Side-chain changes in an Fv modelled against a tRNA-binding domain

The starting design is an antibody Fv that sits with loops from both its heavy chain (HC) and light chain (LC) against the tRNA-binding domain of the Burkholderia pseudomallei phenylalanine--tRNA ligase beta subunit. Every structure and binding outcome here is computed rather than measured.

Target sequence: APPTEKIVVGRVLEVVKHPDADKLNVCQVDAGTGATLQIVCGAPNVAPGIKVPVALVGAKLPPAEEGGAPFAIKLSKLRGVESQGMLCSARELKLSEDHSGLMILPEGTPVGQDIR

Starting design: VH: EVQLVESGGGLVQPGGSLRLSCAASGFTSSGYFDNWVRQAPGKGLEWVGEILHIALNYTTHYAESVKGRFTISRDDSKNSLYLQMNSLKTEDTAVYYCARESQLETDDGIISSGFDPWGQGTTVTVSS VL: DIVMTQTPLSLSVTPGQPASISCKSSQSFVSKDKTKYINWVLQKPGQSPQRLIYEVSKRASGVPDRFSGSGSGTDFTLKISRVEAEDVGVYYCMQLLSPITFGQGTKLEIK

Numbering is sequential along each chain, and binder residues carry an HC or LC label. Target R79 forms salt bridges with HC E50 and HC E101, hydrogen bonds to the LC L96 backbone, and lies against HC F33 and LC L97. CDR-H2 covers a largely hydrophobic surface that includes target L24, V40, F71, L78 and M86, while CDR-H3 runs along target K74 to K77. Further salt bridges join HC E105 to target K74, LC D33 to target K77, and LC K34 to target D20. Each mutant is built on and compared with the reference, the best design so far.

The predicted binding call for HC I110V is a gain. Like the isoleucine, the valine rests against target K74 and S76, and its backbone hydrogen bonds to those of target L75 and K77. Valine keeps the beta branching that suits an extended chain, but the unchanged contacts don't explain the improvement. This mutant becomes the reference.

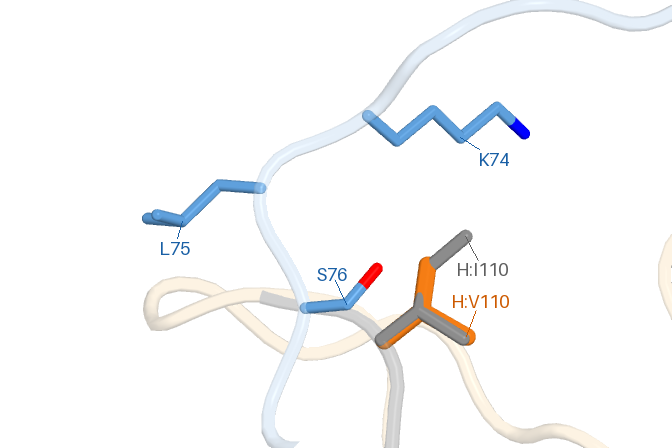
HC I110V beside target K74, L75 and S76, with the old side chain in gray, the new one in orange and target residues in blue. In every panel, a dashed line is a polar contact in that particular model; a bond that most other predictions lack is treated as absent in the text.

Swapping in HC G109M is expected to leave an equally good binder. The glycine only grazes target L75, whereas methionine lies across target L75, S76, K77 and E82. CDR-H2 also picks up contacts, but LC L97 and LC S98 lose theirs with target D20, so gains and losses may cancel. The glycine stays.

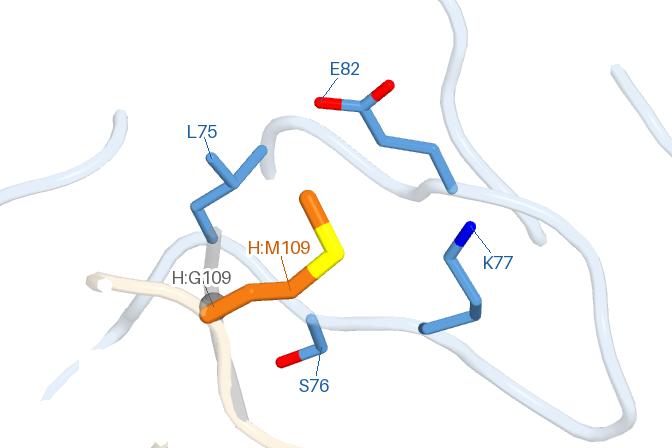
HC G109M with target L75, S76, K77 and E82.

For the mutant HC I111T, the computed verdict is stabilizing for binding. Old and new residues alike just brush target K77, so the contacts offer no explanation. Possibly a smaller, more polar side chain is more comfortable at this lightly engaged spot near a lysine. The mutation joins HC I110V in the reference.

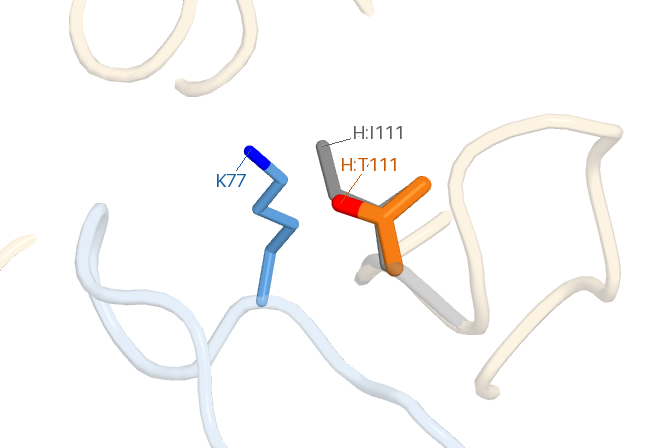
HC I111T next to target K77.

Looking at LC S98I, the predicted verdict is favorable. The serine touches target A21 and makes a main-chain hydrogen bond with target D20. Isoleucine keeps both and also reaches target R79. Arginine has a long aliphatic stem, so extra nonpolar cover beside it plausibly accounts for the gain. This mutation is carried forward too.

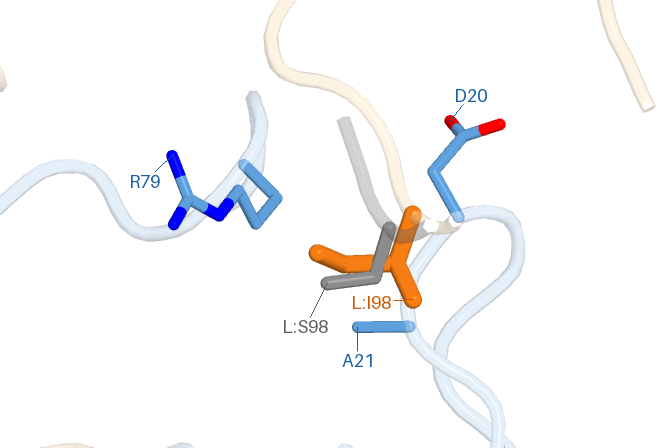
LC S98I with target D20, A21 and R79.

With HC S112P, the modelled association seems to deteriorate sharply. Directly, it only trades a glancing contact with target R79 for one with target K77. Elsewhere, LC D33 settles against target K77 and G80, and HC H61 leaves target A21. These shifts seem small for so large a loss. Proline restricts the backbone and removes its amide hydrogen, which may disturb CDR-H3. The serine stays.

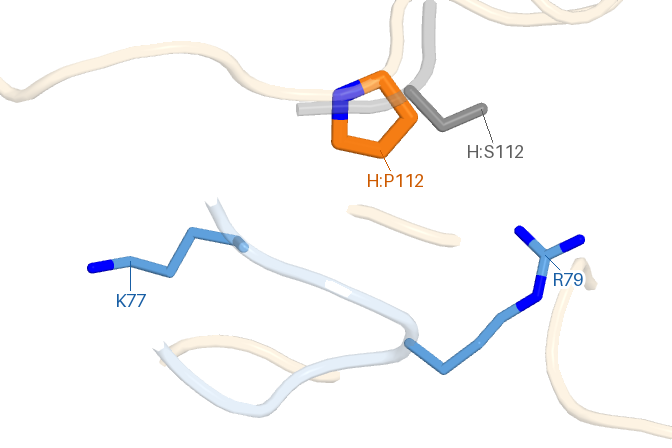
HC S112P near target K77 and R79.

The computed call for HC T59A is no change. Threonine sits against target K23 and L24, while the shorter alanine hardly reaches them or target G42. HC N57 gains a hydrogen bond to the target L87 backbone, and LC Y37 loses its packing against target G80. The threonine's contacts appear dispensable, but the reference is kept.

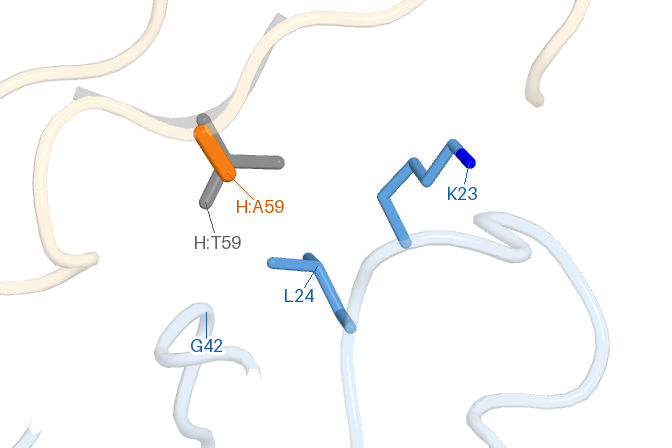
HC T59A with target K23, L24 and G42.

Swapping in HC V110F leaves predicted binding about as good as before. Phenylalanine meets the same target K74 and S76 and preserves the backbone pairing with target L75 and K77. That pairing survives with isoleucine, valine and phenylalanine, and the large ring finds no new partner. Valine remains in the reference.

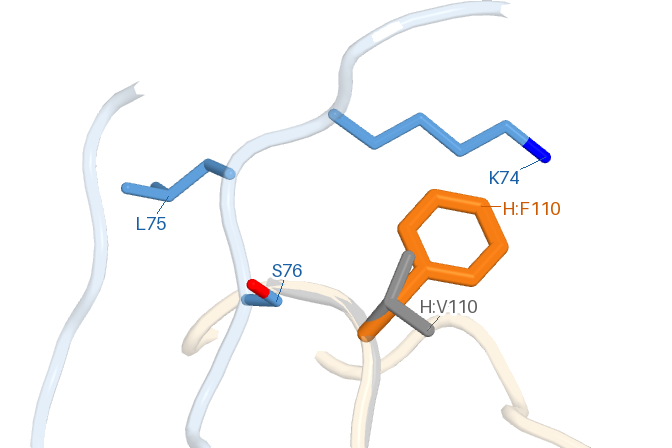
HC V110F alongside target K74, L75 and S76.

The mutant HC S113N comes out neutral for predicted binding. Neither serine nor asparagine makes a consistent target contact, which fits a tolerated exchange of polar residues. LC D33 moves against target K77 and G80 as LC Y37 eases off that glycine. The mutation is not kept.

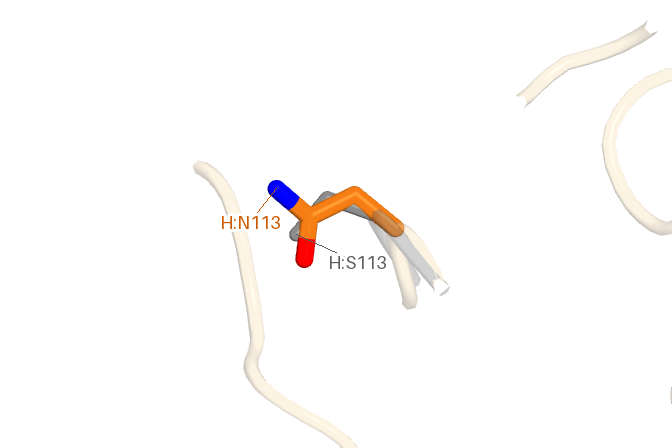
HC S113N, with no target residue close enough to be drawn.

Looking at HC F33N, the modelled verdict is unfavorable. In the reference, the ring lies against target L78 and R79, while asparagine scarcely reaches the leucine. HC H53 and HC A55 also lose target F71, and a new hydrogen bond from HC N57 to the target L87 backbone doesn't compensate. The ring probably both covers nonpolar surface and supports CDR-H2, and it stays.

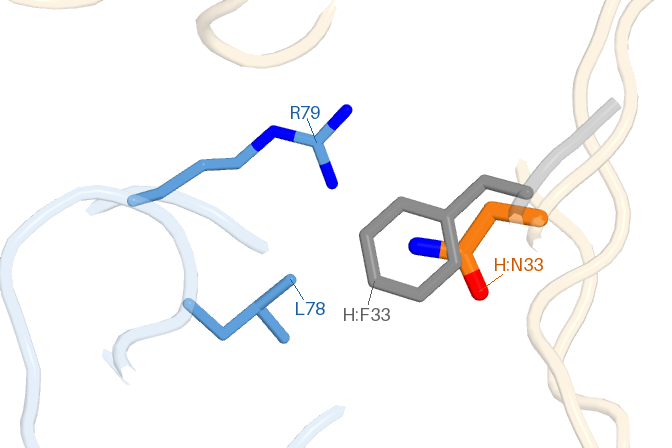
HC F33N with target L78 and R79.

With LC L97H, the predicted association seems to weaken. Leucine touches both target D20 and R79. Histidine keeps the aspartate contact and adds a hydrogen bond to it, but gives up the arginine. A polar bond that competes with water is likely a poor trade for nonpolar cover on target R79, a reading that also fits LC S98I. The leucine is retained.

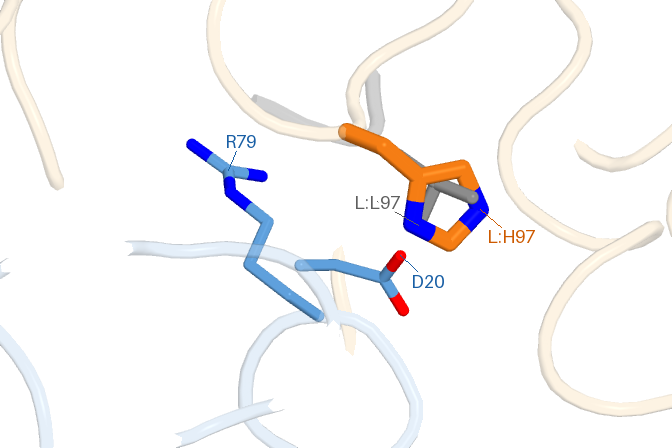
LC L97H with target D20 and R79.

The predicted call for HC S30W is a loss. Serine only skims target F71, and tryptophan makes full contact with it. However, HC H53 and HC I54 lose that same ring, HC S77 loses target E65, and LC K36 comes close to the like-charged target K77. The bulky newcomer seems to displace existing contacts, and the mutation is dropped.

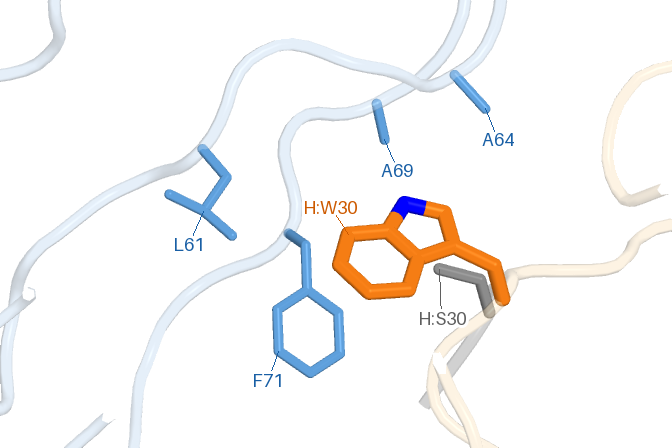
HC S30W with target L61, A64, A69 and F71.

Swapping in LC P99L is predicted to give a much weaker binder. Proline has no steady contact with the target, and leucine only brushes target D20. The interface rearranges, gaining some HC contacts while losing others, and LC Y37 loses its hydrogen bond to the target R79 backbone. The likely inference is that proline holds CDR-L3 in shape for its neighbors. The reference keeps it.

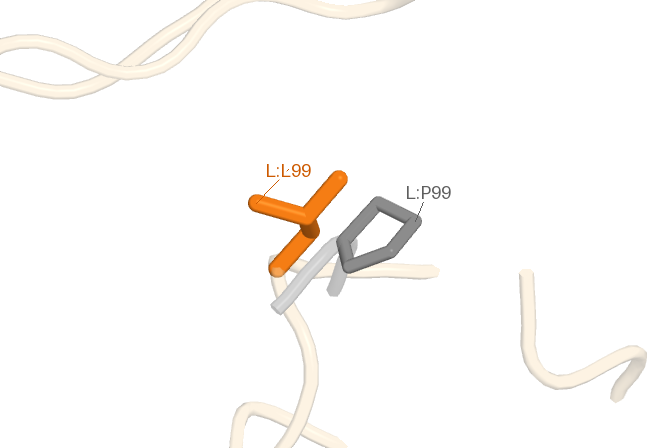
LC P99L, with no target residue near enough to show.

For the mutant HC N57G, the computed verdict is neutral. Asparagine nestles against target G42 and A43 and hydrogen bonds to their backbone, and glycine gives all of that up. Those bonds may do little more than repay the cost of stripping water from the amide. The reference is unchanged.

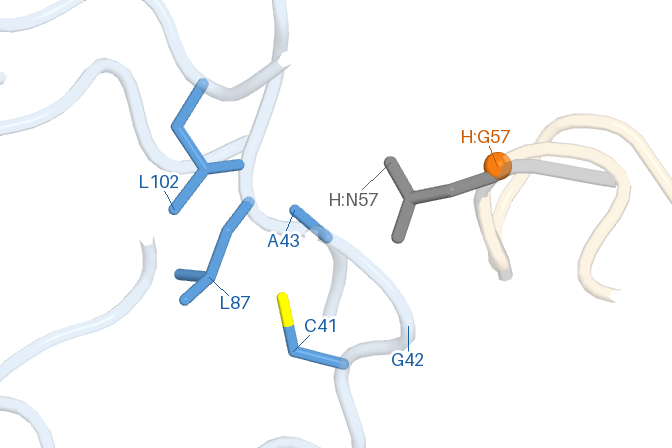
HC N57G with target C41, G42, A43, L87 and L102.

Looking at HC I54H, the predicted binding verdict is neutral. Isoleucine contacts target L61, F71 and E92, whereas histidine contacts target A64 and F71. HC H53 loses target F71, and HC H61 gains a hydrogen bond to the target D22 backbone. Either side chain may cover the phenylalanine adequately, and isoleucine stays.

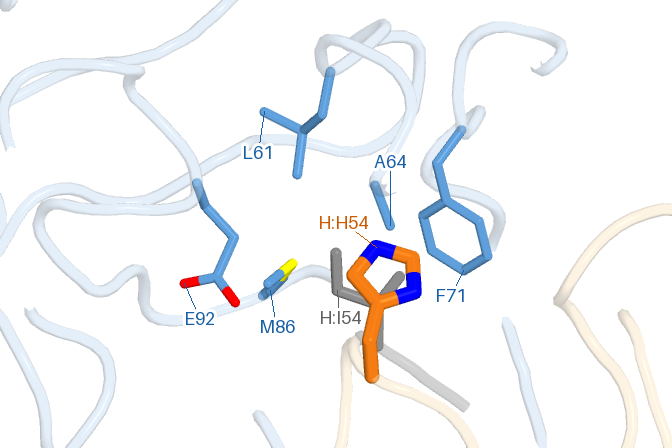
HC I54H with target L61, A64, F71, M86 and E92.

With HC S30I, the modelled association seems to deteriorate. Isoleucine lacks even the serine's faint contact with target F71. HC Y32 moves onto target F71 and L78, but HC I54 loses the phenylalanine and HC N57 loses its hydrogen bonds to target G42 and A43. As with tryptophan, a larger hydrophobic residue here seems to unsettle CDR-H2. The serine stays.

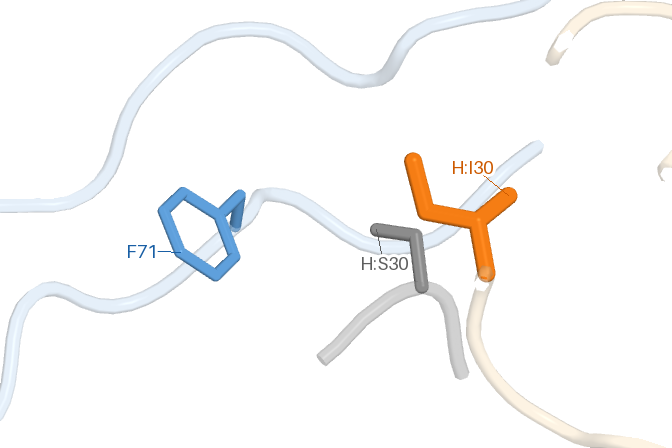
HC S30I near target F71.

The best design overall is HC I110V/HC I111T/LC S98I. It is predicted to bind far better than the start, and its interface is modelled with confidence.

Final design: VH: EVQLVESGGGLVQPGGSLRLSCAASGFTSSGYFDNWVRQAPGKGLEWVGEILHIALNYTTHYAESVKGRFTISRDDSKNSLYLQMNSLKTEDTAVYYCARESQLETDDGVTSSGFDPWGQGTTVTVSS VL: DIVMTQTPLSLSVTPGQPASISCKSSQSFVSKDKTKYINWVLQKPGQSPQRLIYEVSKRASGVPDRFSGSGSGTDFTLKISRVEAEDVGVYYCMQLLIPITFGQGTKLEIK

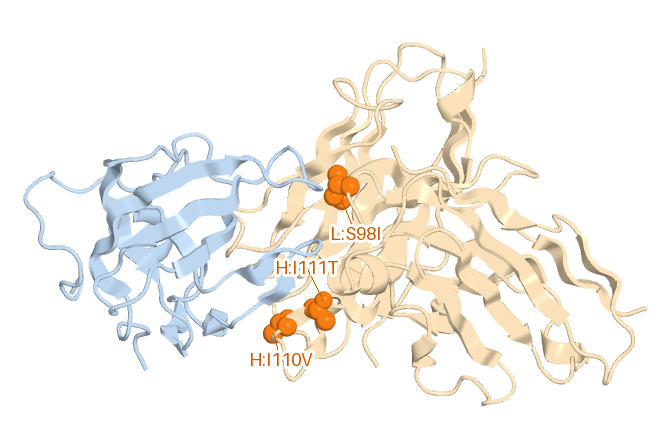
The whole final complex, with the target in pale blue, the binder in pale orange and the side chains that differ from the start as orange spheres.

The predictions favor a binder that encloses target R79, with an aromatic ring at HC 33 and aliphatic side chains at LC 97 and LC 98. The acids at HC 50 and HC 101 pair with its charge, although they and the other salt bridges are untested by mutation. Along target K74 to K77, the favored arrangement is backbone pairing through HC 110, where valine is enough, followed by threonine at HC 111.

CDR-H2 should stay over target F71 and the surrounding hydrophobic surface, though HC 54, HC 57 and HC 59 each tolerate the substitution tried. The models favor keeping the small serine at HC 30 and the proline at LC 99, despite how little either touches the target. They argue against proline at HC 112, bulk at HC 30, and polar replacements that uncover target R79, even when these bring a new hydrogen bond.